# Fitting a nanobody to a bacterial recombinase domain

The starting design was a nanobody modelled against a bacterial resolvase/invertase-type recombinase catalytic domain-containing protein.

Target: MYQTEFCEVKYEPNYNVVFVKWKKFCCNEDYRAPLEYALNIIKEHENCAYVADTRSGFENIPEDTRWVADYFMPKAVEYGCKCIYFIIDEKNSLKEELEGQASDSSDIIAFKYIYNLDEVEAVDA

Starting nanobody: QLQLVESGGGLVQAGGSMRLSCAASRNAIFEYMGWHRQAPGKQRELVAKIVNGRTYYADSVKGRFTISRDNTKNTVYLQMNSLKVEDTAVYYCAAVLLMEPIIYWGQGTQVTVSS

All structures and binding outcomes here were computed, and none was checked by experiment. Numbering is sequential along each chain, without an antibody scheme, and residues are the nanobody's unless marked "target".

CDR3 laid L98, M99 and P101 against a hydrophobic surface including target V68, M73, F86 and F111. Around it, R26 formed a salt bridge with target E59, R44 with target E97, and R54 with target D104 and D107. Each round mutated the template, meaning the best design so far.

## CDR3 and the flanking loops

Round 1 combined I29S and M99V, and the bottom line was far poorer predicted binding. I29 had rested on the helix bearing target T65 and A69, and M99 had reached target Y50, F72, M73 and F86. The variant could not be placed reliably. Shorter side chains probably left hydrophobic surface unfilled, though either mutation could have been responsible.

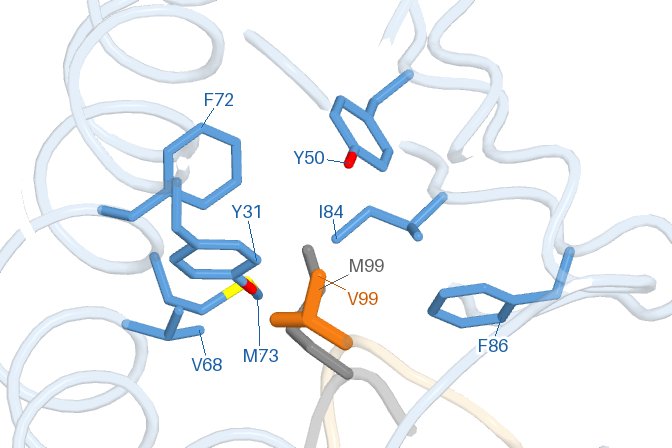
M99V, with the old side chain gray, the new one orange, and target residues including Y50, M73 and F86 blue. In every panel, a dashed line is a polar contact in that particular model; the text follows the consensus of the predictions, so the two can differ.

Introduced in round 2, R54K and I103L were neutral for predicted binding, so the template stayed. K54 lost the arginine's salt bridges and only grazed target S106. L103 kept target L94 but traded target L98 for target E97. The bridges appeared dispensable here, unless the leucine compensated.

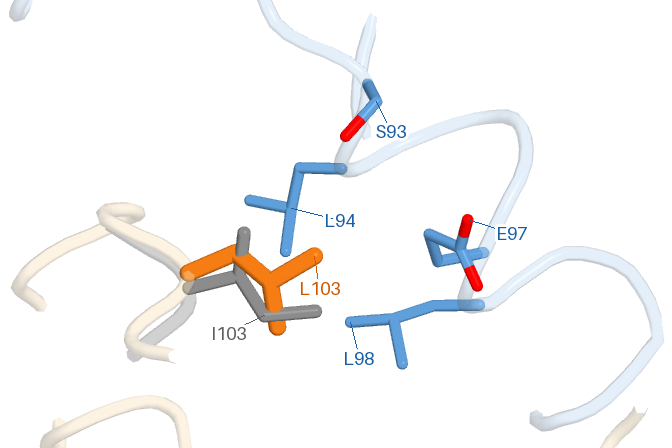
I103L beside target L94, E97 and L98.

Predicted binding after round 3's V96Y and E100R was much weaker. V96 had skimmed target L94, L98 and Y113, while E100 had lain against target E59 and hydrogen-bonded to the backbone of target N60. Arginine might seem suited to an acidic neighbor, but no dependable pose emerged. Either larger residue may have crowded the site.

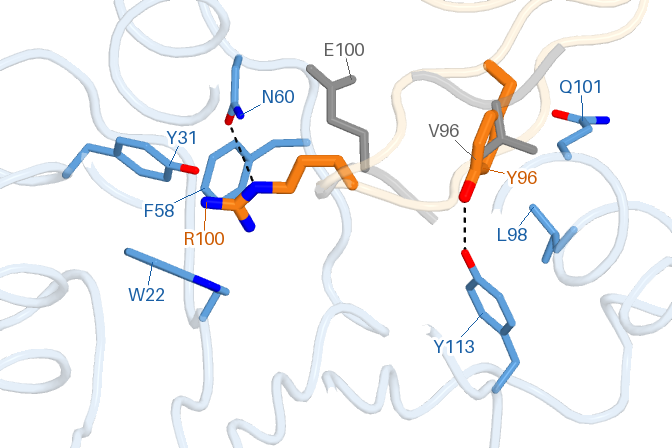
V96Y and E100R with target F58, N60, L98 and Y113.

Round 4 compared Y56T with the template, and the prediction was about equivalent. Threonine gave up the ring's packing against target Q101, as did K49, suggesting that these contacts mattered little. The mutation was not kept.

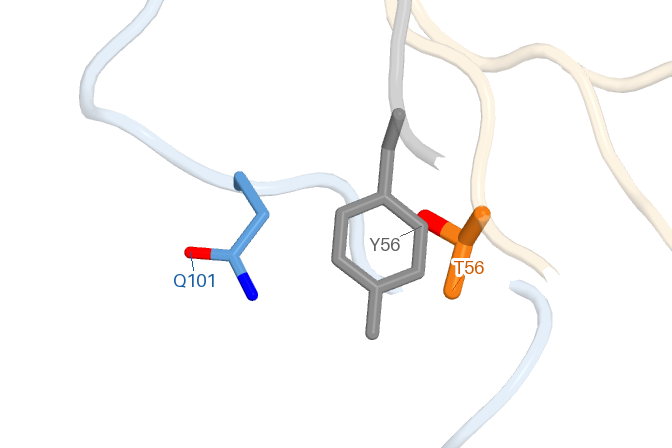
Y56T near target Q101.

Round 5's Y32V and E100R variant was dropped, being predicted to bind worse. Y32 had covered target L98, and E100 had adjoined target E59, but the new placement was too uncertain to interpret. Its recurrence cast suspicion on E100R, although it had not been tested alone.

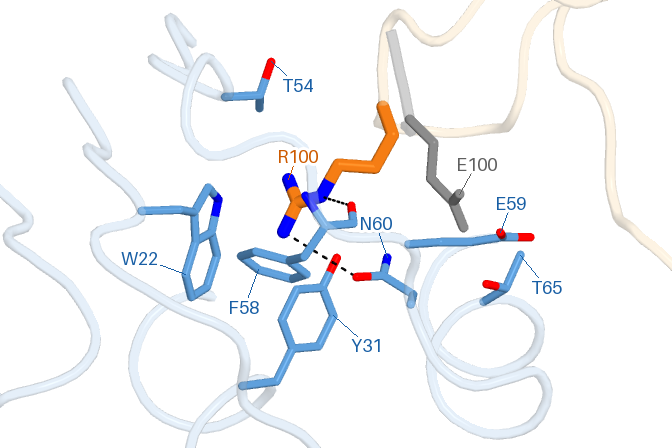
E100R among target F58, E59, N60 and T65.

Predicted affinity after L97E and E100S, in round 6, stood above the template's, and both were carried forward. Serine removed a negative charge beside target E59 and lightly touched target F58 and N60. Yet the nanobody's new E97 brought its own charge near target E59, which L97 had only brushed. A smaller residue at 100 may have fitted better, but charge relief alone did not explain the gain.

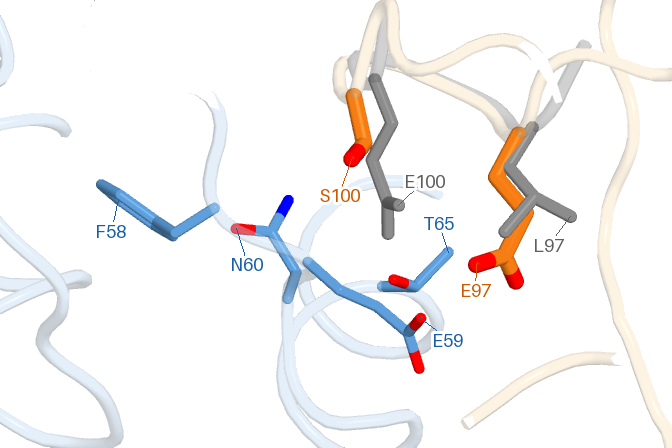
L97E and E100S near target F58, E59 and N60.

## CDR2 and the loop around target Q101

For round 7's N52D and Y56T, the verdict was poorer predicted binding. D52 lost a faint contact with target I109, and T56 hydrogen-bonded to target Q101 instead of packing there. R54 also lost its bridge to target D104. Since Y56T had been neutral on the earlier template, aspartate was the likelier cause, perhaps by adding negative charge near target D107.

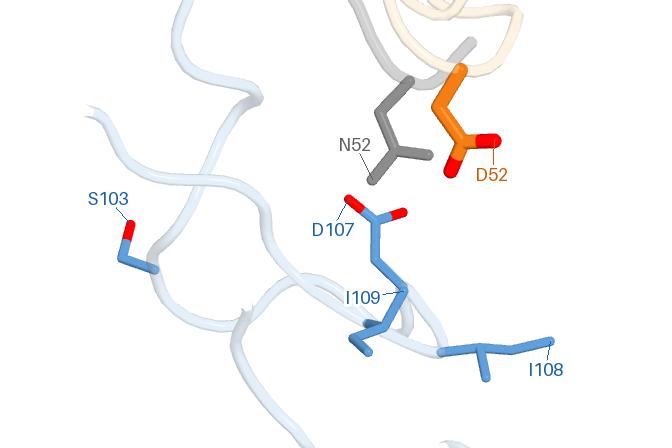
N52D near target S103, D107 and I109.

In round 8, K49I and Y56N were a large setback for modelled binding. K49 had hydrogen-bonded to the backbone of target E97, which an isoleucine side chain cannot do. Both positions loosened their hold on target Q101, and R54 again parted from target D104. Losing lysine plausibly mattered, but its effect was not isolated.

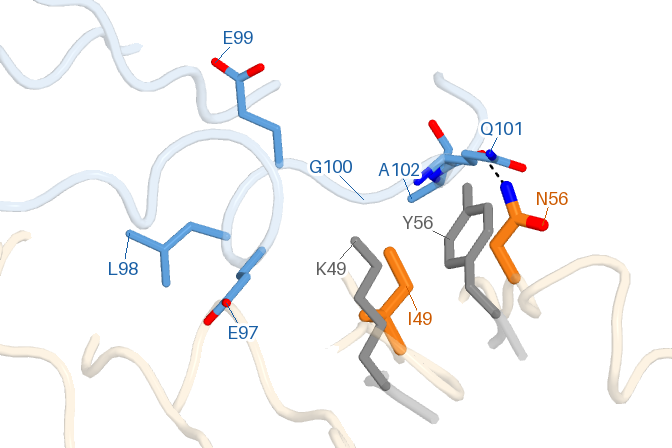
K49I and Y56N beside target E97, G100 and Q101.

Computed binding after V51F, in round 9, was stronger, making this the template. Valine had scarcely reached target L98, whereas phenylalanine packed against target Q101 and F111. Neighboring N52 gained contact with target F111 and a hydrogen bond to the backbone of target I109. The ring apparently filled space that valine had left open.

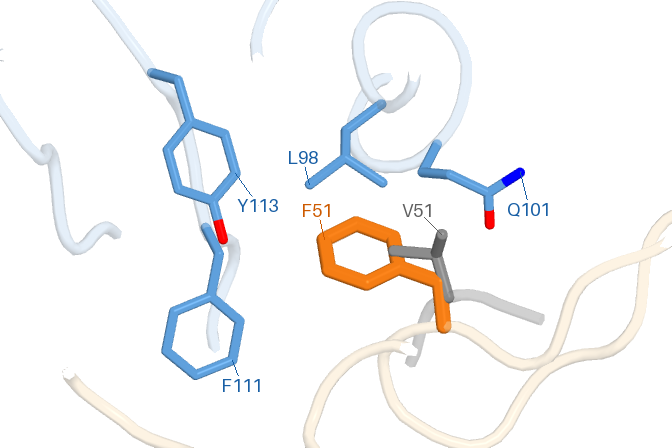
V51F among target L98, Q101, F111 and Y113.

## Around target F111 and the L94 helix

Set against the template, round 10's E31L was predicted to be worse. E31 had lain on target F111, but the nanobody shifted and L31 met target T65 instead. F30 moved onto that helix, while L2, R26 and I29 lost contacts with target E59, P62 and T65, respectively. The rearrangement seemingly cost more than it returned.

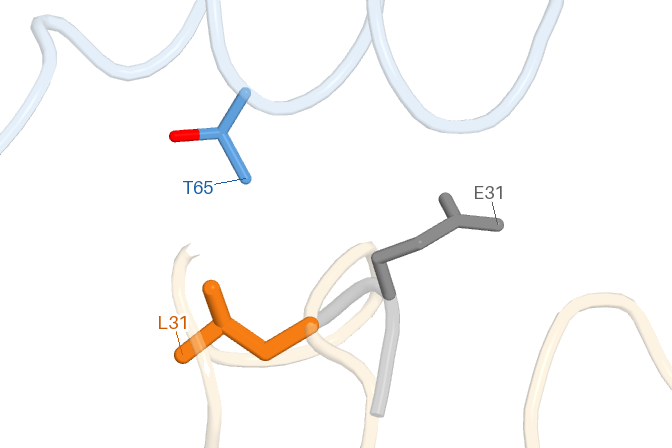
E31L near target T65, with the old binder laid onto the new pose.

Round 11's K49F and L98I variant was discarded, with far worse predicted binding. K49 had leaned on target Q101, and the nanobody's L98 had nestled among target V68, A69, M73 and F111. No trustworthy pose remained. Isoleucine branches closer to the backbone and may have fitted badly, although this was also another hydrophobic replacement of K49.

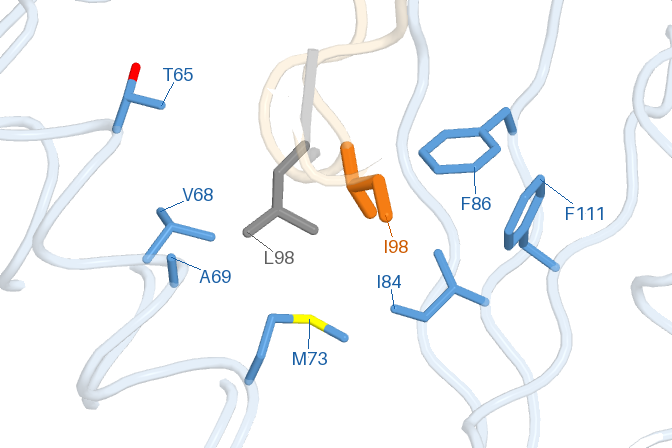
L98I among target V68, A69, M73 and F111.

Expected affinity after Y56S and I103L, in round 12, rose above the template's, and both were retained. S56 relinquished a marginal contact with target Q101, while L103 reached target E97 as well as target L94. L46 met target E99, and K49 and R54 gained hydrogen bonds to the backbone of target G100 and A102, respectively. That loop may have seated better, but neither mutation could be credited alone.

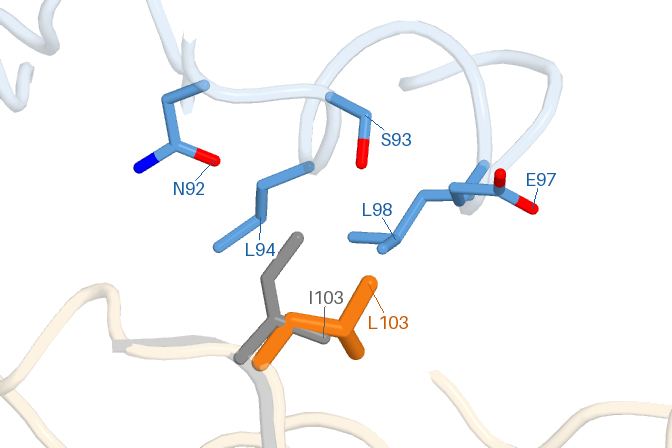
I103L beside target N92, L94 and E97.

Round 13 paired E31L with M33S, and the result was improved predicted binding and a new template. This time L31 packed against target F111 and Y113, replacing glutamate's hydrogen bond to the tyrosine. R54 regained target D104, and P101 left target F86 and I88, joining I102 on target G57. Position 33 had no stable target contact before or after. Serine may have helped indirectly, but round 12 had also changed the background since E31L was first tried.

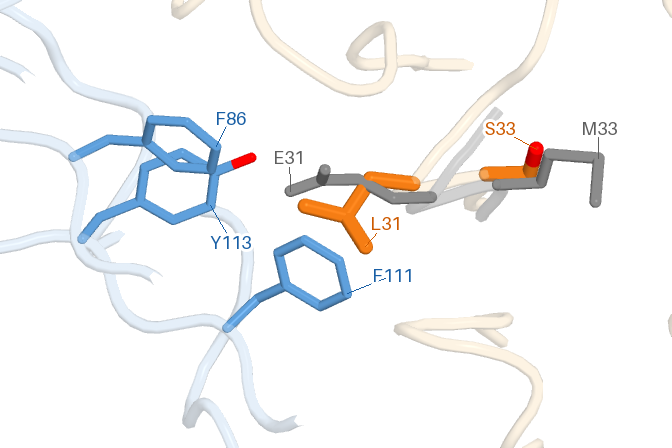
E31L and M33S with target F86, F111 and Y113.

## The rims near target E59 and D107

Introduced in round 14, I29W and Y104T set predicted binding back. Tryptophan spread beyond target T65 to target P62, R66 and A69, but T104 lost the tyrosine's hydrogen bond to target E59. S100 and I102 also lost contacts along that loop. Broader helix coverage apparently did not offset these losses, or the bulky ring was itself unfavorable.

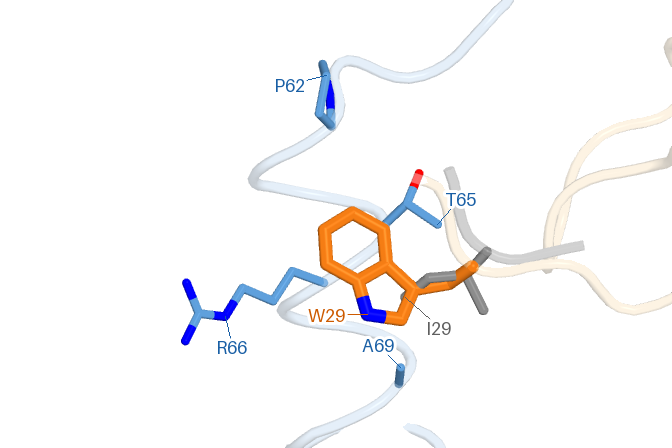
I29W beside target P62, T65, R66 and A69.

Modelled binding after round 15's N27D was about the same, and the template stood. Both side chains merely grazed target P62, so the added charge probably lay too far out to matter.

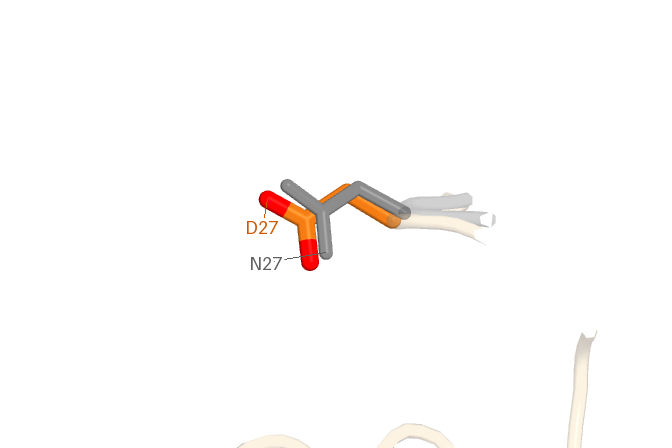
N27D, with no target residue close enough to be drawn.

Round 16 weighed R54N and E97N against the template, and the prediction was worse. N97 replaced repulsion from target E59 with a hydrogen bond, but L2 and R26 lost their bonds to that glutamate. N54 hydrogen-bonded to target D107, surrendering arginine's salt bridges and its bond to the backbone of target A102. Together these losses may have outweighed the relief.

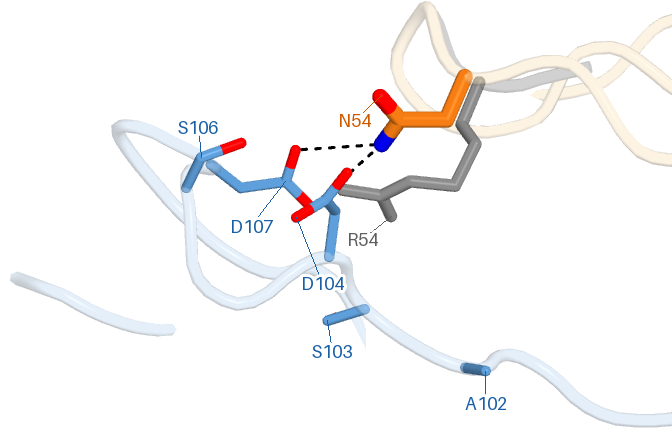
R54N near target A102, D104 and D107.

## The whole interface

The best design was the template from round 13, predicted to bind far better than the start, in a confidently modelled pose. It carried E31L, M33S, V51F, Y56S, L97E, E100S and I103L.

Final nanobody: QLQLVESGGGLVQAGGSMRLSCAASRNAIFLYSGWHRQAPGKQRELVAKIFNGRTSYADSVKGRFTISRDNTKNTVYLQMNSLKVEDTAVYYCAAVELMSPILYWGQGTQVTVSS

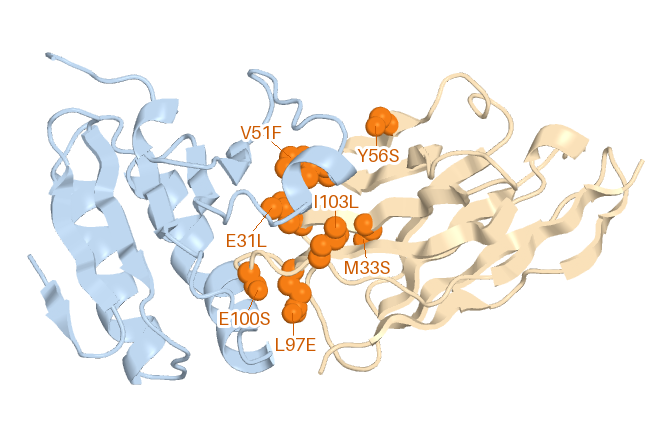
The final complex, with the target pale blue, the binder pale orange, and side chains that differ from the start as orange spheres.

The predictions favored a hydrophobic center, with L98 and M99 against target V68 and M73, and an aromatic ring at 51 reaching target F111. V51F was the only gain traced to a single mutation. Leucines at 31 and 103 and small serines at 33, 56 and 100 were favored in combinations, with L31 depending on its background.

Around that center, they favored polar side chains with reach: K49 to the backbone around target G100, R26 and Y104 to target E59, and a positive residue at 54 near target D104 and D107. Positions 27 and 56 tolerated change.

Mostly on the evidence of paired mutations, the predictions argued against shortening I29 and M99, bulky residues at 96 and 100, aspartate at 52, isoleucine at 98 and hydrophobic replacements for K49.